# Swapping residues in a nanobody against a Shewanella DP-EP family protein

The surface this nanobody covered was a patch of strands bordered by loops, with a mix of nonpolar, polar and charged side chains. It belongs to a DP-EP family protein from Shewanella, and the sequence used may be a single domain of it.

Target: MTNKKLTVDVTVSGTPTNPVFHFNPETVTVTASDSKIYYLLNREQSLGLVLAGVVFPYNDQSPGSIVSDITSFKVKDAGYQLSVKDSNKNEGDIGMCLLLTNSDGEVFKSQDPQVKNRPTS

Starting nanobody (VHH, 119 residues): EVQLVESGGGLVQPGGSLRLSCAASGFTFEYFAMSWVRQAPGKGLEWVSYISARSKKINYADSVKGRFTISRDNSKNTLYLQMNSLRAEDTASYYCARYFWNGREHDVWGQGTLVTVSS

Co-folded model of the target and the binder:
């Protein structure tokens, strides 16, 4: 069983200065090589934020670390969709945080949605 | 359900003033940037002014700078346009629009309020 395409629904609650991010599912398990993870931000539950990218504040970012399995990302749908490529060559856990921004120029980092790389071959 | 309703238009002499209001309902107003856009008789749409969700970014078309002031009161779900030193070329229907700033598009529009500047 392989999952080449994984979808995460994102909503935002709280206040414009203290947003709270919700992910469904909260943990993504990647089993297929060269998988894509799609983060879909609900326009009506976004607190006026859009997706801007990903960061890895809690992982070792030295050469050869598990973060190297995240090979690229693209912002689509004017910031309501973000796709992430995950090679899934190495087993490990990736604390990938989303970056979001709003019309007032503020930037926020989501909490750490876990991405679990579990290669099967 | 999502609605924008403009008011405050009318007939005014050159040099006069008007204040337009736009009442928003059916969505969380304070999360969205807003614009005023106008359409003169027989012309295309002209963007007039922009205000970010919490007023930290405000912009005006060159044709109205120094004469028009955009503002919002998020507690009253209301957008405003103070128009001073009005000129005949300001004659237009004025539309309140919810602006999706990152996609550069207006996704919800009001019905407009007519401003006529004439001697």
């Amino acid at each position: 069983m392989t999952n080449k395409k994984l979808t995460v629904d994102v909503t935002v609650s709280g206040t414009p200065t203290n947003p709270v991010f919700h992910f469904n599912p909260e943990t993504v398990t990647v089993t297929a090589s060269d998988s894509k993870i799609y983060y879909l931000l609900n326009r009506e539950q976004s607190l006026g934020l859009v997706l801007a990218g990903v960061v890895f504040p809690y992982n070792d970012q030295s050469p050869g670390s598990i973060v190297s399995d995240i090979t690229s990302f693209k912002v689509k749908d004017a910031g309501y969709q973000l796709s992430v490529k995950d090679s899934n060559k190495n087993e490990g856990d990736i604390g990938m945080c989303l970056l979001l921004t709003n019309s007032d120029g503020e930037v926020f980092k989501s909490q750490d949605p876990q991405v679990k790389n579990r290669p099967t071959s | 359900e999502v609605q924008l309703v403009e008011s405050g238009g009318g007939l005014v002499q050159p040099g006069g003033s008007l204040r337009l209001s736009c009442a928003a309902s059916g969505f969380t107003f304070e999360y969205f940037a807003m614009s005023w856009v106008r359409q003169a008789p027989g012309k295309g749409l002209e963007w007039v002014s922009y205000i970010s969700a919490r007023s930290k970014k405000i912009n005006y078309a060159d044709s109205v700078k120094g004469r028009f002031t955009i503002s919002r009161d998020n507690s009253k779900n209301t957008l405003y346009l103070q128009m001073n030193s009005l000129r005949a070329e300001d004659t237009a229907s004025y539309y309140c629009a919810r602006y999706f700033w990152n996609g550069r598009e207006h996704d919800v529009w009001g019905q407009g309020t007519l401003v006529t500047v004439s001697s």

All the structures and binding effects here are a prediction model's presumably reasonable guesses, and none was measured. Numbering runs sequentially along each chain, not by an antibody scheme. A script chose the swaps and made each on the best design so far, initially the starting nanobody.

## W to D at position 101

Predicted binding was severely impaired by swapping W to D at position 101, in CDR3. The tryptophan had rested against the target's V50, T101, N102 and S103, while the aspartate version had no reliable pose. A small charged group is probably a poor substitute for a broad ring lying over a valine.

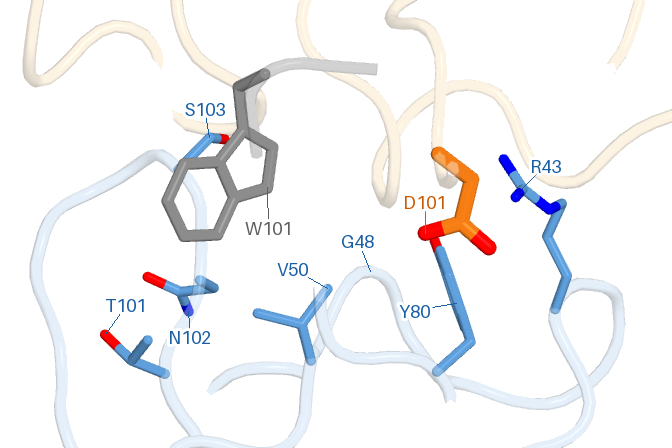
W to D at position 101, overlaid on the earlier pose, with the old side chain gray, the new one orange and target residues including V50, T101 and S103 blue. These views use one predicted model apiece and draw its polar contacts as dashes; only those that persist from model to model count as bonds in the text.

## Y to K at position 31

With Y to K at position 31, in CDR1, the modelled complex was likely far looser than with the best design so far. The tyrosine had leaned on the target's L47, and the lysine design could not be placed with confidence. A flexible, charged chain presumably covers a leucine less well than a ring does.

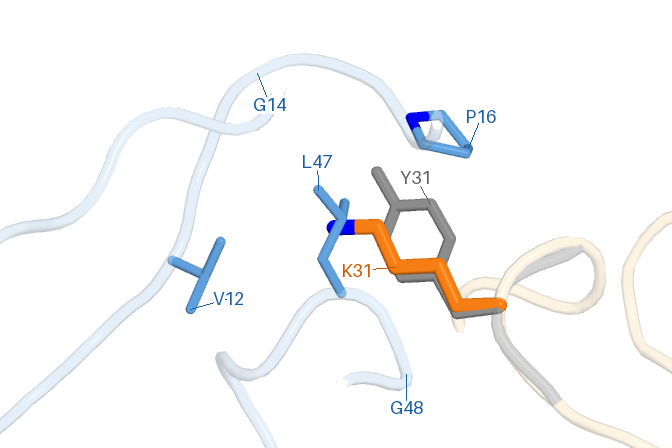
Y to K at position 31, overlaid on the earlier pose, near target P16, L47 and G48.

## Y to F at position 50, F to R at position 100

Swapping Y to F at position 50 (CDR2) and F to R at position 100 (CDR3) hurt predicted binding. The binder's Y50 had only grazed target S103, whereas its F100 had sat against target V50, A78 and Y80. Putting a charge on that largely nonpolar patch is the likelier cause, but the pose was uncertain and the swaps came together.

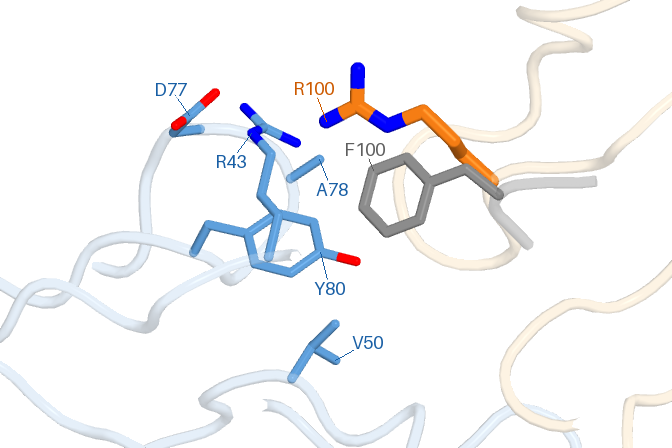
F to R at position 100, with target R43, V50, A78 and Y80.

## Y to F at position 31, S to T at position 55

Given Y to F at position 31 and S to T at position 55 (CDR2), predicted binding dropped. The binder's Y31 had contacted target L47, and its S55 had just brushed target D104. Both swaps were conservative, removing a hydroxyl and adding a methyl, yet no dependable pose emerged. The contacts don't explain why.

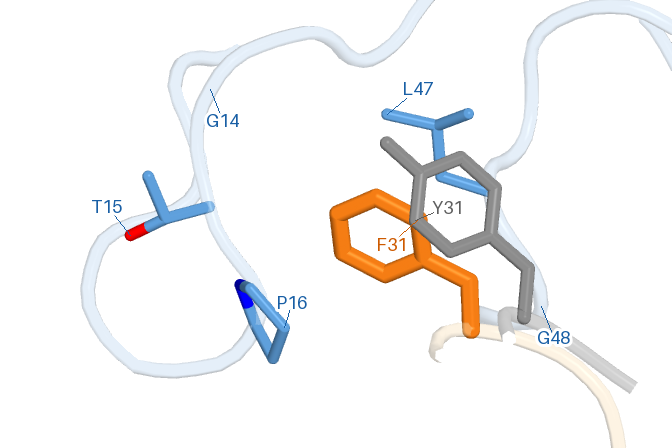
Y to F at position 31, with target P16, L47 and G48.

## F to Q at position 100, W to N at position 101

Computed binding was badly impaired under F to Q at position 100 plus W to N at position 101. These CDR3 rings had together covered the target's V50, A78, Y80 and T101 through S103. The two polar amides gave no convincing pose, plausibly because so much nonpolar contact went at once.

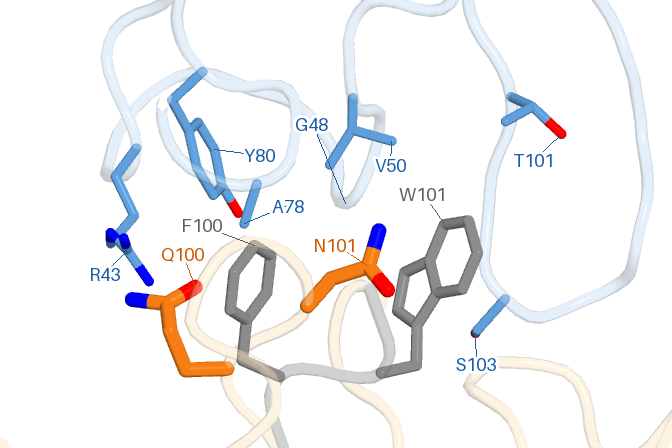
F to Q at position 100 and W to N at position 101, overlaid on the earlier pose, with target V50, A78, Y80 and T101.

## F to L at position 100

The complex bearing F to L at position 100 was predicted to be tighter than with the best design so far. Leucine kept only target A78, giving up V50 and Y80. Elsewhere, the binder's T28 gained a backbone hydrogen bond to target E44, its N102 lost a hydrogen bond to the backbone of target A78, and its R98 came near the like-charged target R43.

The smaller, still nonpolar side chain may have let the nanobody settle differently. This became the best design so far.

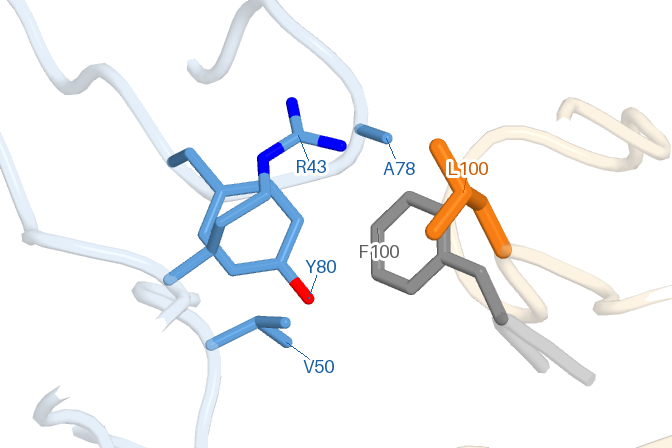
F to L at position 100, with target R43, V50, A78 and Y80.

## W to F at position 101

The swap of W to F at position 101 helped predicted binding. Phenylalanine met the same target residues as tryptophan had: V50, T101, N102 and S103. A compact nonpolar ring may fit there more comfortably, though the contacts alone don't account for the gain. F101 was carried forward with L100.

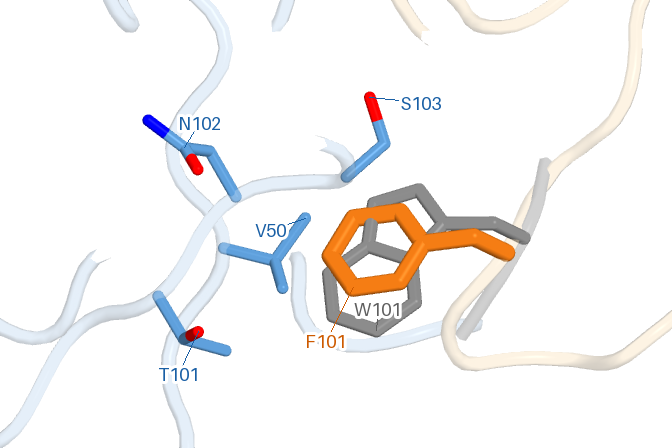
W to F at position 101, with target V50, T101, N102 and S103.

## Y to L at position 31, A to P at position 53

With Y to L at position 31 and A to P at position 53 (CDR2), modelled binding fell sharply. The binder's Y31 had by now been lying against target E44, L47 and G48, and its A53 had made a backbone hydrogen bond to target S103. No reliable pose remained. Proline restricts the backbone and has no amide hydrogen, but losing the ring could have mattered as much.

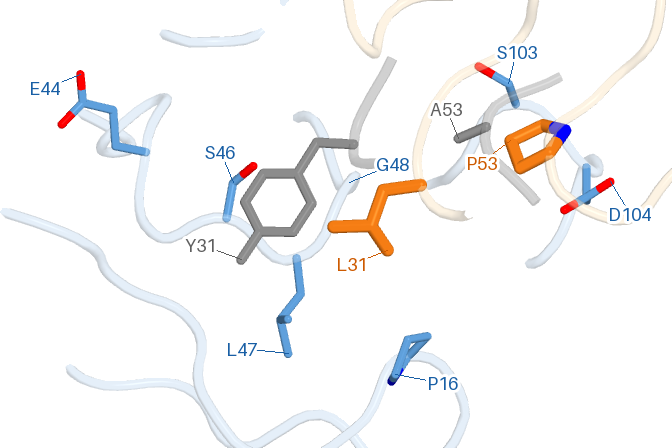
Y to L at position 31 and A to P at position 53, with target E44, L47, G48 and S103.

## S to D at position 52

Predicted binding was greatly impaired by S to D at position 52, in CDR2. The serine had nestled against target S103 and D104, hydrogen bonding to the latter. The aspartate design lacked a trustworthy pose, perhaps because it put a larger, negative group beside the target's own carboxylate.

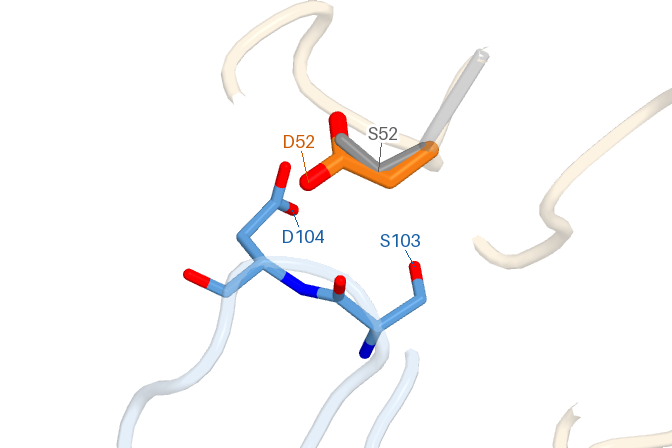
S to D at position 52, overlaid on the earlier pose, with target S103 and D104.

## Y to F at position 31, R to S at position 54

Combining Y to F at position 31 with R to S at position 54 (CDR2) gave a modelled complex likely much looser than with the best design so far. F31 kept target L47 and G48 but lost E44. The binder's R54 had reached target P16 and made a backbone hydrogen bond to D104, whereas serine offered only a hydrogen bond to D104. The binder's F101 also slipped off target T101.

Removing a positive charge beside an acidic loop may have contributed, although the other design containing F31 had also suffered.

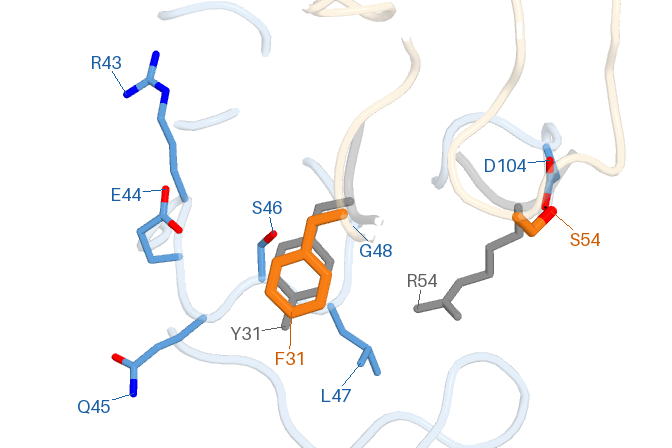
Y to F at position 31 and R to S at position 54, with target E44, L47, G48 and D104.

## T to Y at position 28, F to Y at position 101

The pairing of T to Y at position 28 (CDR1) and F to Y at position 101 hurt computed binding. The binder's T28 had hydrogen bonded to target E44 through both backbone and side chain, while tyrosine merely rested on it. Y101 held on to target N102 and S103 but left V50 and T101. Either loss could explain the result.

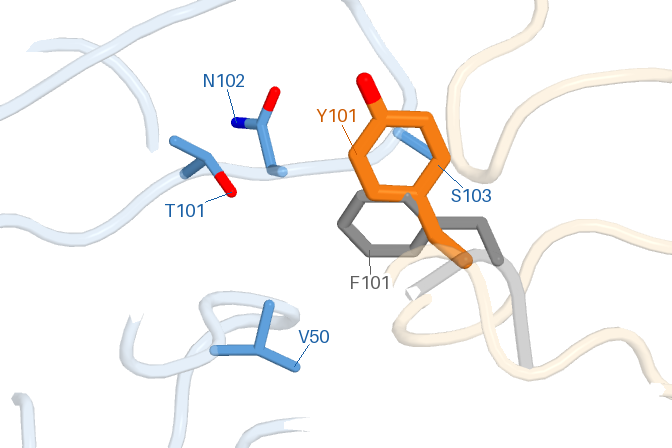
F to Y at position 101, with target V50, T101, N102 and S103.

## S to H at position 52

Given S to H at position 52, predicted binding dropped steeply. The serine's snug contact with target S103 and D104 gave way to an uncertain pose. Histidine can hydrogen bond and is not acidic, so charge repulsion could not be the whole story here. The space probably suits only a small side chain.

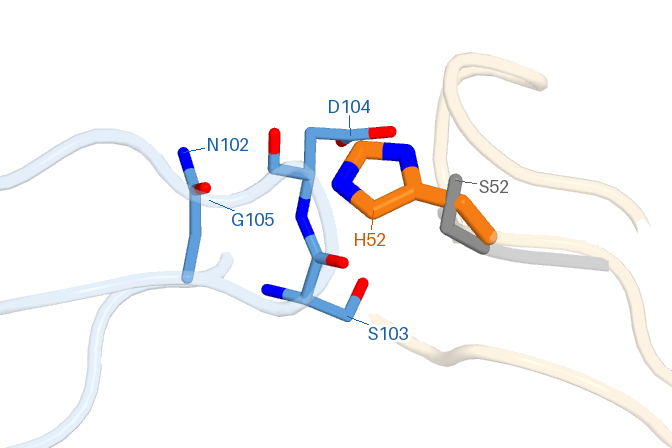
S to H at position 52, overlaid on the earlier pose, with target N102 through G105.

## K to I at position 56, L to E at position 100

Modelled binding was heavily impaired under K to I at position 56 (CDR2) and L to E at position 100. The lysine had formed a salt bridge with target E106 and had touched D104, with a backbone hydrogen bond to it. The leucine had contacted target A78. This design, which had no credible pose, removed a complementary charge and put an acid at a nonpolar contact, and either might have done the damage.

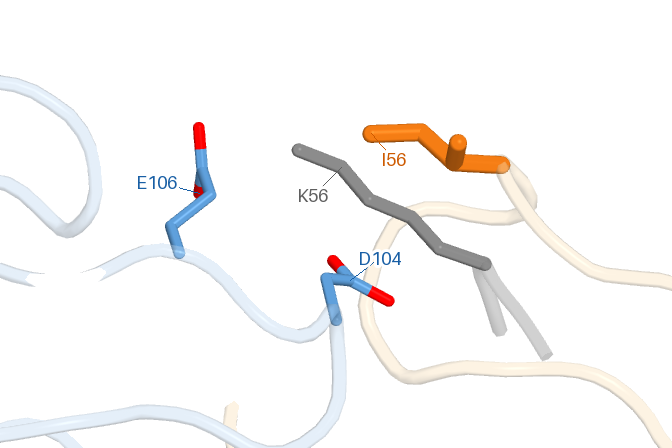
K to I at position 56, with target D104 and E106.

## T to G at position 28, K to R at position 57

The complex with T to G at position 28 and K to R at position 57 (CDR2) was predicted to be looser than with the best design so far. Glycine hardly reached target E44, losing the threonine's hydrogen bonds. Arginine settled against target D104, where lysine had only skimmed S103 through G105. The lost bonds seem the likelier cause, though neither swap was tried alone.

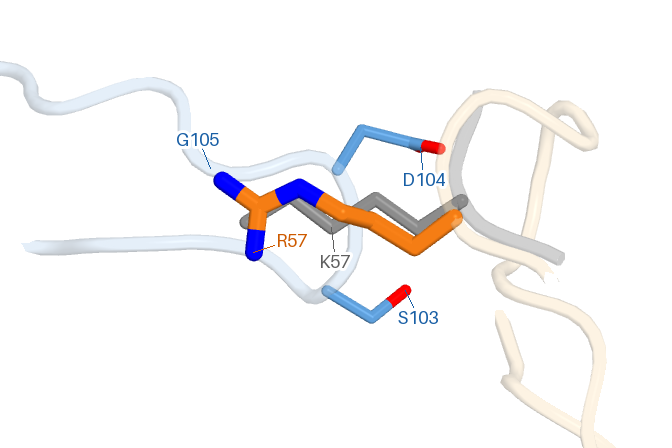
K to R at position 57, with target S103, D104 and G105.

## S to E at position 52, L to M at position 100

Swapping S to E at position 52 and L to M at position 100 hurt predicted binding badly. The serine had bonded to target D104 and the leucine had touched target A78, but the new design could not be placed reliably. Glutamate, both larger and acidic, fit the earlier pattern at position 52, so little could be concluded about methionine.

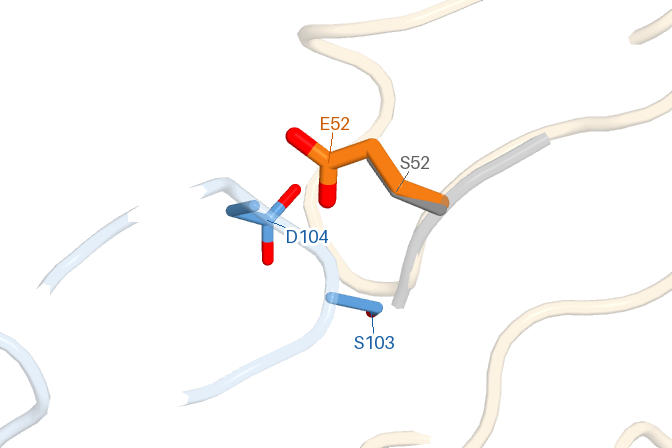
S to E at position 52, with target S103 and D104.

## L to F at position 100

With L to F at position 100, restoring the original residue, computed binding fell a long way. The ring touched target R43 as well as A78, but the binder's T28 lost its hydrogen bonds to target E44 and its F101 lost target T101. As in the earlier comparison of these two residues, the bulkier one seemed to cost contacts elsewhere.

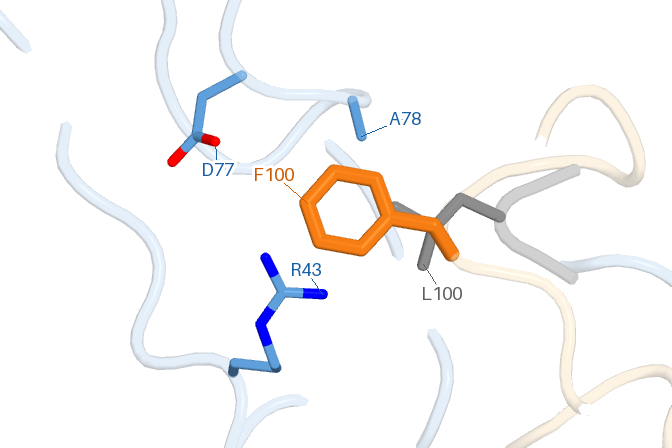
L to F at position 100, with target R43, D77 and A78.

## A to M at position 53, N to F at position 102

Predicted binding was improved by A to M at position 53 together with N to F at position 102 (CDR3). Methionine kept the backbone hydrogen bond to target S103 and added contact with target G48 and N102. The binder's asparagine had touched target V50 and A78, and phenylalanine extended that to target A52, V75 and T101. The binder's F32 also gained contact with target R43, while its K56 lost the backbone hydrogen bond to D104.

Both swaps plausibly buried more nonpolar surface, so neither could take sole credit. Both were carried forward.

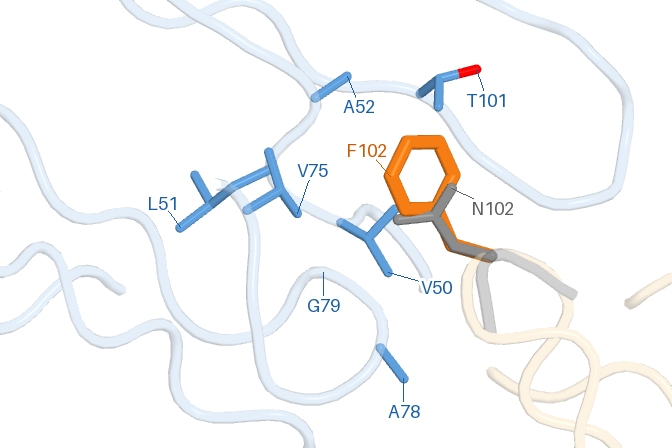
N to F at position 102, with target V50, A52, V75, A78 and T101.

## K to R at position 57, F to Y at position 102

With K to R at position 57 and F to Y at position 102, the modelled complex was likely no different in strength from the best design so far. Arginine lay against target D104, as lysine now did, and tyrosine covered the same target residues as phenylalanine. Charge and ring were both conserved, which may explain the tie. Neither swap was kept.

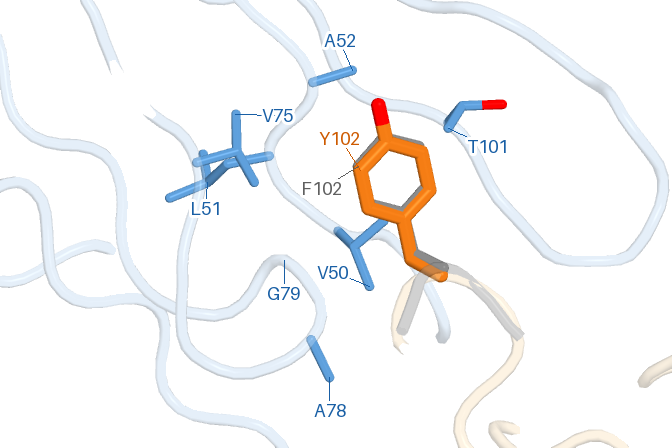
F to Y at position 102, with target V50, A52, V75, A78 and T101.

## F to Y at position 102

On its own, F to Y at position 102 neither helped nor hurt predicted binding. The ring again met target V50, A52, V75, A78 and T101, so the hydroxyl was apparently tolerated without adding anything. This also suggested that R57 had been roughly neutral in the previous design. F102 stayed.

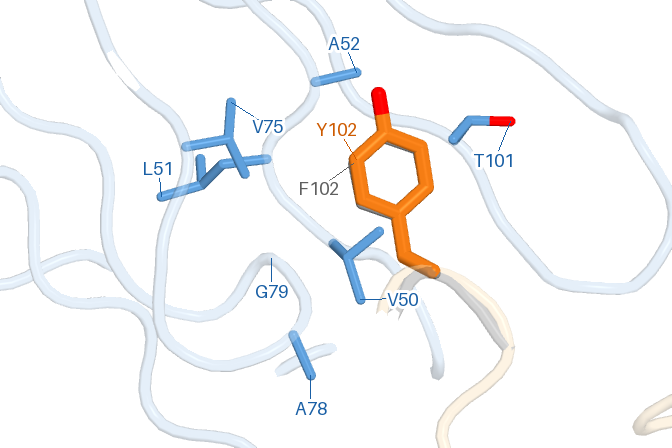
F to Y at position 102 alone, with target V50, A52, V75, A78 and T101.

## The best design overall

The best design carried A to M at position 53, F to L at position 100, W to F at position 101 and N to F at position 102. It was predicted to bind far better than the starting nanobody, although its modelled interface was only moderately certain.

Final nanobody: EVQLVESGGGLVQPGGSLRLSCAASGFTFEYFAMSWVRQAPGKGLEWVSYISMRSKKINYADSVKGRFTISRDNSKNTLYLQMNSLRAEDTASYYCARYLFFGREHDVWGQGTLVTVSS

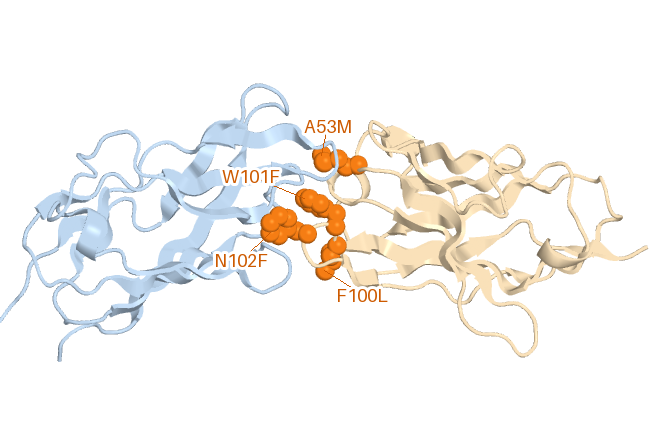
The final complex, with the target pale blue, the binder pale orange and the side chains that differ from the start as orange spheres.

## What this target wants from a binder

The predictions favored nonpolar CDR3 side chains over the target's V50, A52, V75, A78 and T101. That meant leucine rather than phenylalanine at binder position 100, phenylalanine at 101, and either phenylalanine or tyrosine at 102. Designs with charged or amide side chains at 100 or 101 all fared worse, though most carried a second swap.

Around the target's S103, D104 and E106, they favored a small hydrogen-bonding serine at binder position 52, with R54 and K56 nearby as positive partners for the acids. Methionine suited position 53, though it arrived only alongside F102. In CDR1, they favored keeping T28 to hydrogen bond with target E44 and Y31 to cover target L47 and G48.

The clearest things to avoid in these models, each shown by a single swap, were a larger or acidic residue at binder position 52, lysine at 31, aspartate at 101 and phenylalanine at 100.